Target, a DUF465 domain-containing protein from Aurantimonadaceae: MMRTQKIIPSLHPRLRTLAEYKARIEARIAAEMKRPLPDSIYLRSLKRLRLQAKDEAIAITKRLSSDGPSRPSAA

Starting antibody Fv: VH: QVQLQESGPGLVKPSETLSVTCTVSGGSLIGYRIAWGWIRQPPGKGLEWIGSILPGVNTNYNPSLKSRVTISVDTSKNQFSLKLSSVTAADTAVYYCARGRASSGGSENWFNNVYFDHWGQGTLVTVSS VL: DIQMTQSPSTLSASVGDSVTITCRASQSISSDLAWYQQKPGKAPKLLIYKASSLQSGVPSRFSGSGSGTEFTLTISSLQPDDFATYYCQQYYSLPLTFGQGTKLEIK

The site is mostly helical. One stretch of the target, from Arg14 to Arg28, mixes charged side chains with Thr17, Leu18, Tyr21 and Ile25. A second contributes Tyr42, Ser45, Leu46, Leu49, Gln52, Ala53 and Glu56. All structures here are models, and every effect on binding is a computed estimate that has not been tested by experiment. Numbering runs sequentially along each chain rather than by an antibody scheme. Antibody residues carry their chain label, VH or VL, and unlabelled residues belong to the target.

The starting design meets the site through VH. In CDR-H1, VH Ile30 rests against Tyr42, Ser45 and Leu49. VH Tyr32 lies against Tyr21, Gln52, Ala53 and Glu56, with a hydrogen bond to Glu56, while VH Arg33 forms a salt bridge with Glu56 and sits near Arg14. In CDR-H2, VH Val57 touches Tyr21 and Arg24. From CDR-H3, VH Glu108 pairs with Arg16 and makes a backbone hydrogen bond with Thr17, VH Trp110 covers Arg14, Thr17 and Leu18, and VH Phe111 meets Thr17 and Tyr21. Each round is compared with the reference, the best design up to that point, beginning with this one.

Round 1 makes VH p.Ser104Asp in CDR-H3, and predicted binding is essentially unchanged. The serine only grazes Arg14, and the aspartate does the same. A carboxylate could in principle pair with that arginine, but no salt bridge forms in the model, so the added charge seems to find little use. The starting design remains the reference.

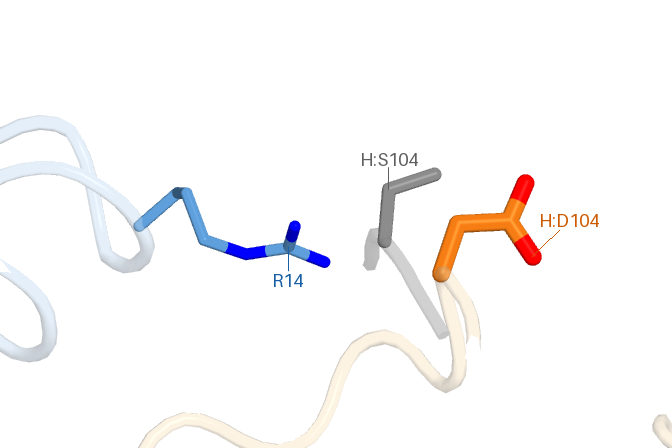
VH p.Ser104Asp beside target Arg14, with the old side chain in gray, the new one in orange and the target residue in blue. Only one of the repeated predictions is pictured each time, with dashes for its possible hydrogen bonds; the description keeps to bonds found in a majority of the models.

Round 2 tries VH p.Gly106Asp, two positions along the same loop, with a neutral predicted effect. Neither the glycine nor the aspartate keeps a steady contact with the target. The position appears to have room for a side chain without offering it a partner, and the mutation is not kept.

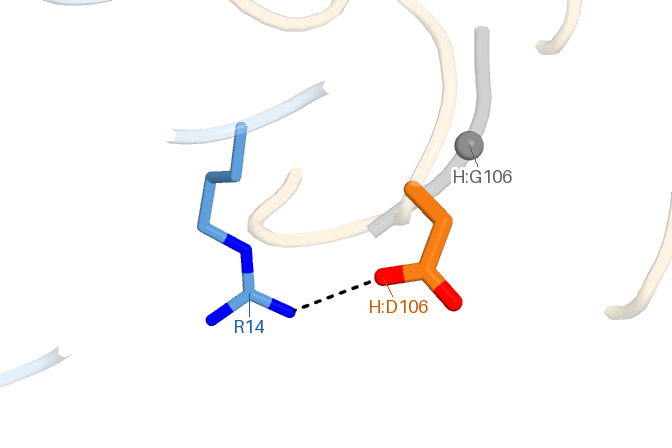
VH p.Gly106Asp, shown with target Arg14.

In round 3, VH p.Arg33Leu in CDR-H1 is predicted to strengthen binding greatly. The arginine had a salt bridge to Glu56, but it also placed a positive charge close to Arg14. Leucine gives up both, settles against Tyr21 and makes a backbone hydrogen bond with that residue. Elsewhere, VH Phe111 gains contact with Glu20. Relief of charge repulsion and a nonpolar contact with the tyrosine ring probably outweigh the lost ion pair, although one substitution cannot separate these contributions. A salt bridge has to be judged together with the other charges around it. This variant becomes the reference.

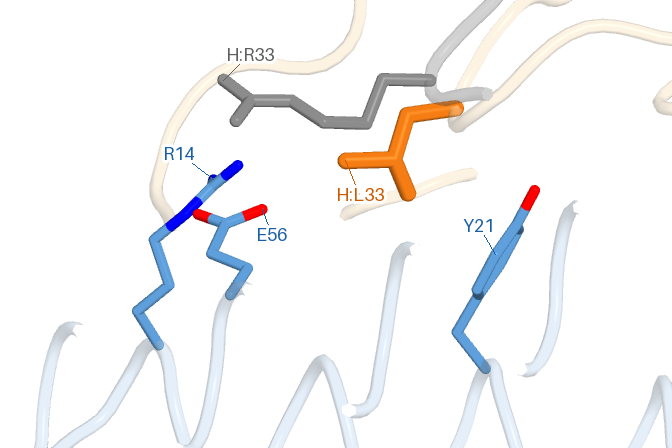
VH p.Arg33Leu among target Arg14, Tyr21 and Glu56.

Round 4 introduces VH p.Tyr32Phe at the neighbouring CDR-H1 position, and the predicted effect is negative. In the reference, the tyrosine lies against Tyr21, Gln52 and Ala53 and hydrogen-bonds to Glu56. Phenylalanine keeps those neighbours and also touches Leu18 and Glu56, but the hydrogen bond is gone. Since the two side chains differ only by a hydroxyl, the likely lesson is that Glu56 is better served by a hydrogen-bond donor than by a bare ring. VH Tyr32 stays.

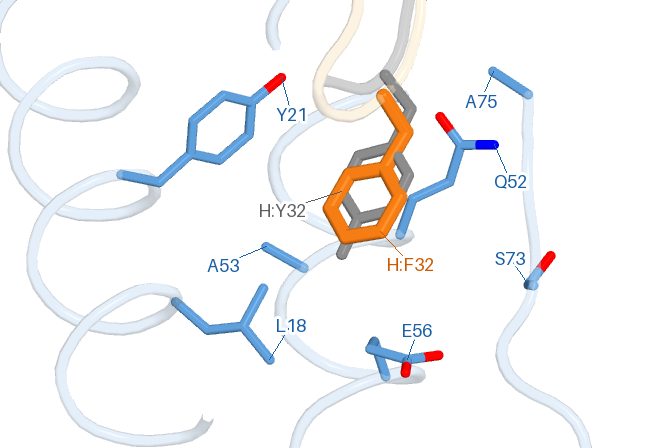
VH p.Tyr32Phe with target Leu18, Tyr21, Gln52, Ala53, Glu56, Ser73 and Ala75.

Round 5 returns to CDR-H3 with VH p.Ser104Thr, which leaves predicted binding about where it was. In the current reference the serine rests against Arg14. Threonine preserves that contact and adds a hydrogen bond to the arginine. The new bond brings no clear benefit, perhaps because water can satisfy these polar groups about as well. The serine is retained.

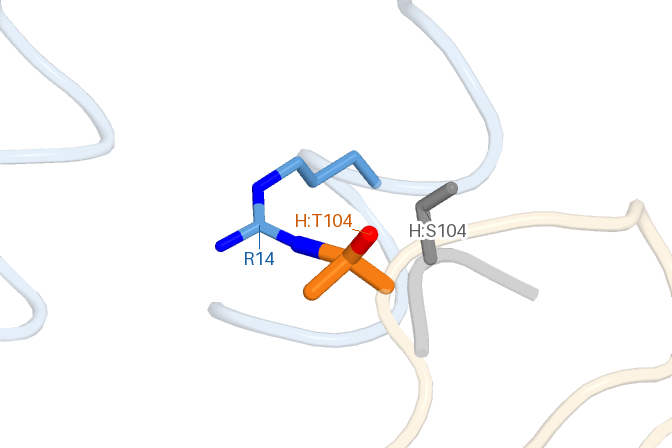
VH p.Ser104Thr next to target Arg14.

With VH p.Phe111Trp in round 6, predicted binding is weaker. The CDR-H3 phenylalanine lies across Thr17, Glu20, Tyr21 and Arg24, residues spaced so that they share one face of a helix. Tryptophan holds no steady contact with the target at all. The larger indole presumably fits poorly in the space that suits a phenyl ring, so extra aromatic surface ends up covering less of the target. The reference keeps VH Phe111.

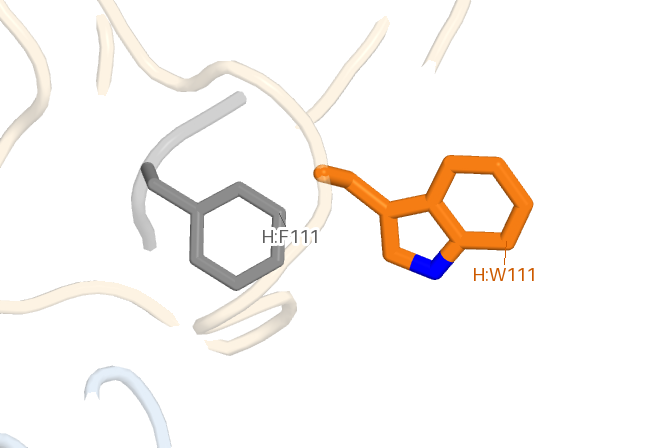
VH p.Phe111Trp, with the old binder laid onto the new pose and no target residue near enough to be drawn.

Round 7 repeats VH p.Gly106Asp, now alongside VH Leu33, and again there is no appreciable change in predicted binding. The glycine has no lasting contact, and the aspartate merely brushes Pro13. VH Tyr32 picks up contact with Glu56, to which it was already hydrogen-bonded. In both backgrounds the added acid fails to form a salt bridge, and it is again left out.

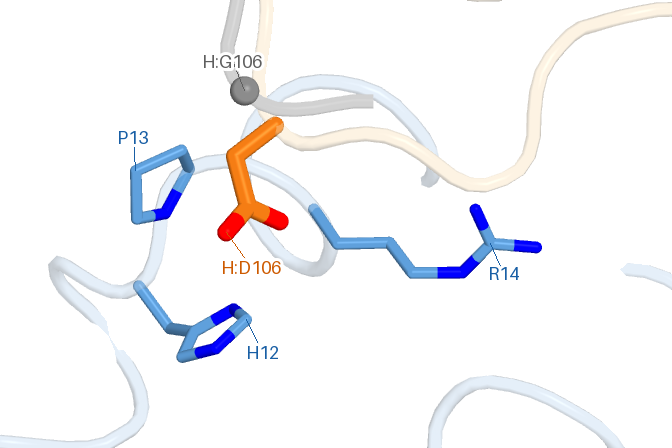
VH p.Gly106Asp near target His12, Pro13 and Arg14, with the old binder laid onto the new pose.

Round 8 tests VH p.Tyr32Arg, and the predicted effect is strongly negative. The tyrosine had its ring against Tyr21, Gln52 and Ala53 and a hydrogen bond to Glu56. With arginine, the antibody has no reliable modelled placement on the target, so no new contacts can be described. Arginine might have paired with Glu56, but a flexible, charged chain is probably a poor substitute for the ring, and it returns positive charge to the loop that faces Arg14. The mutation is discarded.

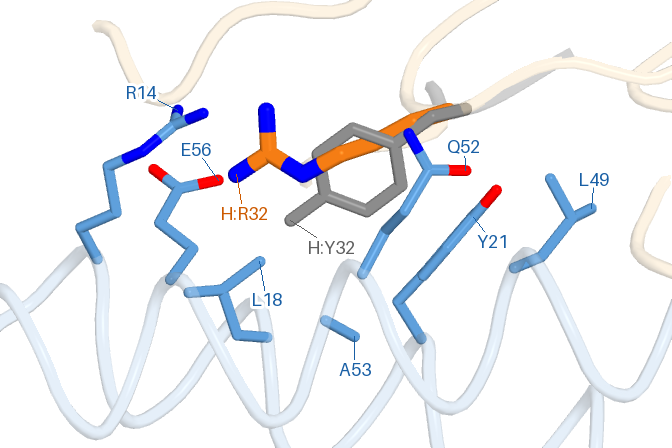
VH p.Tyr32Arg laid onto the earlier design's pose, with target Arg14, Leu18, Tyr21, Leu49, Gln52, Ala53 and Glu56.

In round 9, VH p.Tyr32Pro is predicted to weaken binding severely. The model again cannot settle on a trustworthy complex. Proline has neither the reach to span Tyr21, Gln52 and Ala53 nor a donor for Glu56. It also restricts the backbone, which may disturb CDR-H1, though that cannot be confirmed from so uncertain a structure. The reference stands.

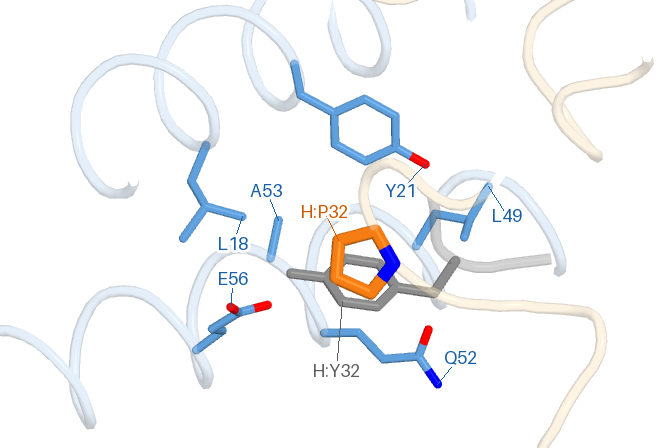
VH p.Tyr32Pro with target Leu18, Tyr21, Leu49, Gln52, Ala53 and Glu56.

Round 10 moves to CDR-H2 with VH p.Gly56Asp, and predicted binding weakens. The glycine sits in light contact with Arg24, Arg28, Tyr42 and Leu46. Aspartate presses against Arg28, forms a salt bridge with it and hydrogen-bonds to Tyr42. VH Val57 also gains a backbone hydrogen bond with Arg24, while VH Ile30 loses its contact with Ser45. These mostly favorable-looking changes do not explain the outcome well. Possibly the cost of stripping water from the carboxylate, or of losing glycine's backbone freedom, exceeds what the new bonds return. The glycine is kept.

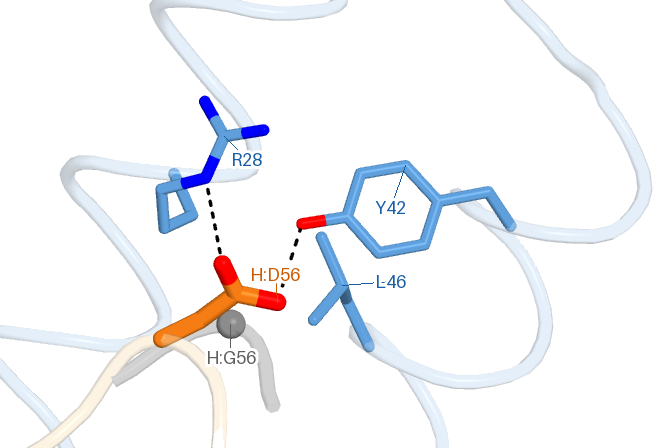
VH p.Gly56Asp among target Arg28, Tyr42 and Leu46.

For VH p.Gly105Ala, in round 11, the predicted effect is negligible. This CDR-H3 glycine makes only a glancing contact with Pro13, and alanine makes no consistent one. Away from the mutation, VH Thr75 comes to rest against Tyr42. As with the positions on either side, the identity of this residue seems to matter little, and the reference is unchanged.

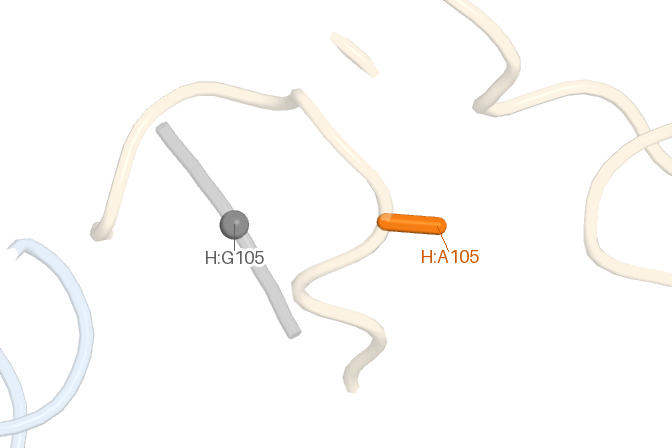
VH p.Gly105Ala, with the old binder laid onto the new pose and no target residue within drawing range.

Round 12 places VH p.Asn109Trp in CDR-H3, and predicted binding holds level. The asparagine just reaches Glu20 and Arg24, whereas tryptophan lies fully against both. The bulk is accommodated, but covering these charged side chains may offer little hydrophobic reward. More contact does not translate into a predicted gain here, and the mutation is not carried forward.

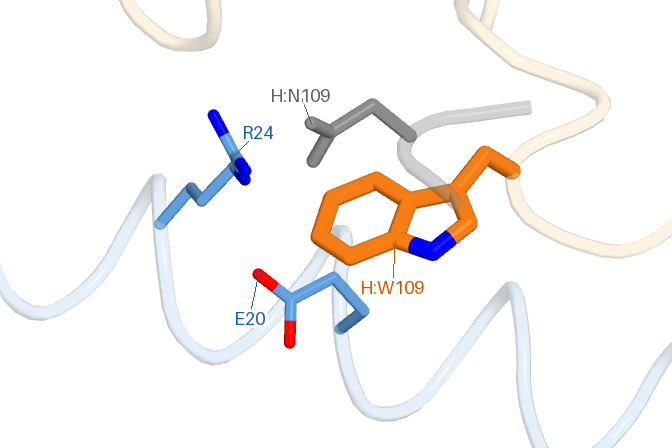
VH p.Asn109Trp beside target Glu20 and Arg24.

Round 13 makes VH p.Tyr32Thr, and predicted binding is much weaker. No dependable bound arrangement emerges to compare with the tyrosine's contacts at Tyr21, Gln52, Ala53 and Glu56. Threonine retains a hydroxyl, but on a side chain probably too short to fill the space or reach Glu56. The substitutions at this position suggest an order of needs: keeping the ring without its hydroxyl limits the predicted damage, while every replacement lacking the ring fares far worse. VH Tyr32 remains.

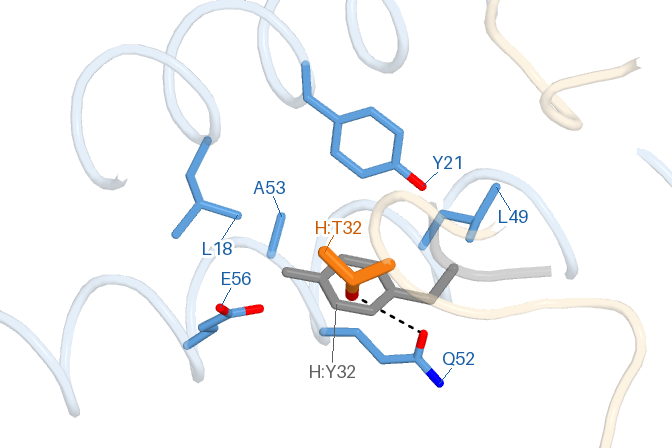
VH p.Tyr32Thr with target Leu18, Tyr21, Leu49, Gln52, Ala53 and Glu56.

In round 14 the mutation is VH p.Leu33Phe, and the predicted effect is positive. Leucine's contact was confined to Tyr21. Phenylalanine preserves it, along with the backbone hydrogen bond, and extends to Arg14, Thr17 and Leu18. Next door, VH Tyr32 gains contact with Leu49. The broader ring appears to fill this patch more completely, and it can lie beside Arg14 without the repulsion the original arginine would feel. This variant becomes the reference.

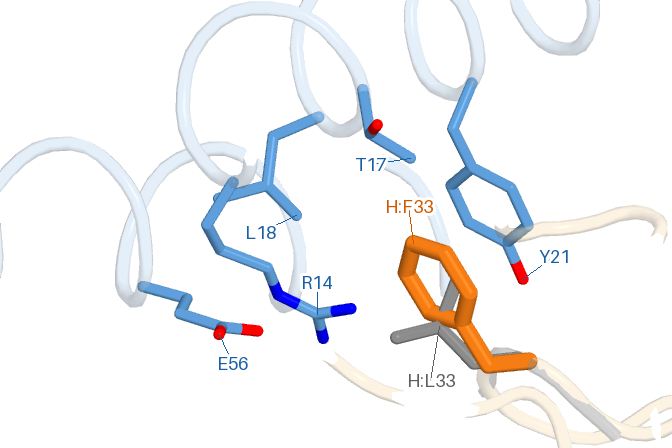
VH p.Leu33Phe among target Arg14, Thr17, Leu18, Tyr21 and Glu56.

Round 15 tries VH p.Val57Gly in CDR-H2, which is predicted to weaken binding sharply. The valine nestles against Tyr21, Arg24 and Ile25 and makes a backbone hydrogen bond with Arg24. With glycine, the placement of the antibody becomes too uncertain to read contacts from. Removing the branched side chain would be expected to leave that surface uncovered and loosen the loop, either of which could explain the loss. The valine stays.

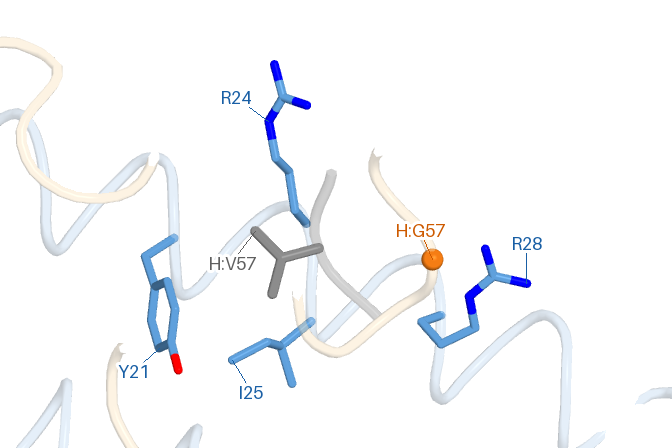
VH p.Val57Gly laid onto the earlier design's pose, with target Tyr21, Arg24, Ile25 and Arg28.

The best design overall is the reference from round 14. It differs from the start only by VH p.Arg33Phe, reached by way of leucine. Its predicted binding is much stronger than that of the starting design, and its interface is modelled with confidence.

Final design: VH: QVQLQESGPGLVKPSETLSVTCTVSGGSLIGYFIAWGWIRQPPGKGLEWIGSILPGVNTNYNPSLKSRVTISVDTSKNQFSLKLSSVTAADTAVYYCARGRASSGGSENWFNNVYFDHWGQGTLVTVSS VL: DIQMTQSPSTLSASVGDSVTITCRASQSISSDLAWYQQKPGKAPKLLIYKASSLQSGVPSRFSGSGSGTEFTLTISSLQPDDFATYYCQQYYSLPLTFGQGTKLEIK

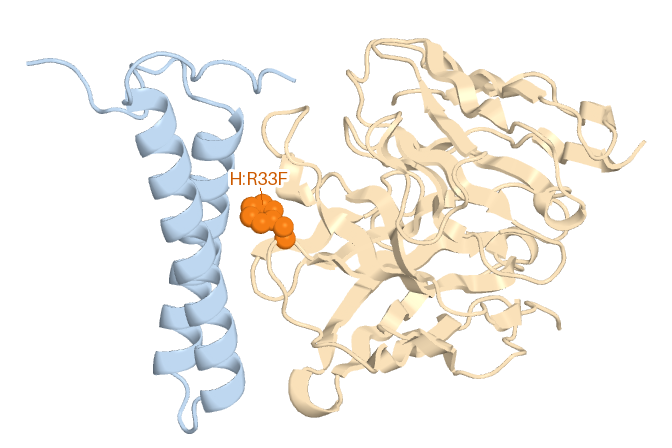
The whole final complex, with the target in pale blue, the antibody in pale orange and the side chain that differs from the start as orange spheres.

For this target, the predictions favor aromatic and aliphatic VH side chains gathered around Tyr21. VH position 33 does best with an uncharged, hydrophobic residue, with phenylalanine ahead of leucine, covering Arg14, Thr17, Leu18 and Tyr21. VH position 32 favors tyrosine, whose ring meets Tyr21, Leu49, Gln52 and Ala53 and which hydrogen-bonds to Glu56 and the backbone of Gln52. VH position 57 favors keeping valine against Tyr21, Arg24 and Ile25, and VH position 111 prefers phenylalanine to tryptophan over Glu20, Tyr21 and Arg24. VH Ile30 on Tyr42, Ser45 and Leu49, VH Asn58 hydrogen-bonded to Arg24, and VH Trp110 on Thr17 complete the modelled interface, though none was varied.

The predictions argue against arginine at VH positions 32 and 33, against removing the ring or hydroxyl of VH Tyr32 or the side chain of VH Val57, and against aspartate in place of VH Gly56, even with a salt bridge on offer. The changes tried at VH positions 104, 105, 106 and 109 are tolerated but bring no predicted gain. What the models reward is a close, uncharged fit to the helix face around Tyr21, with the hydrogen bond to Glu56 preserved.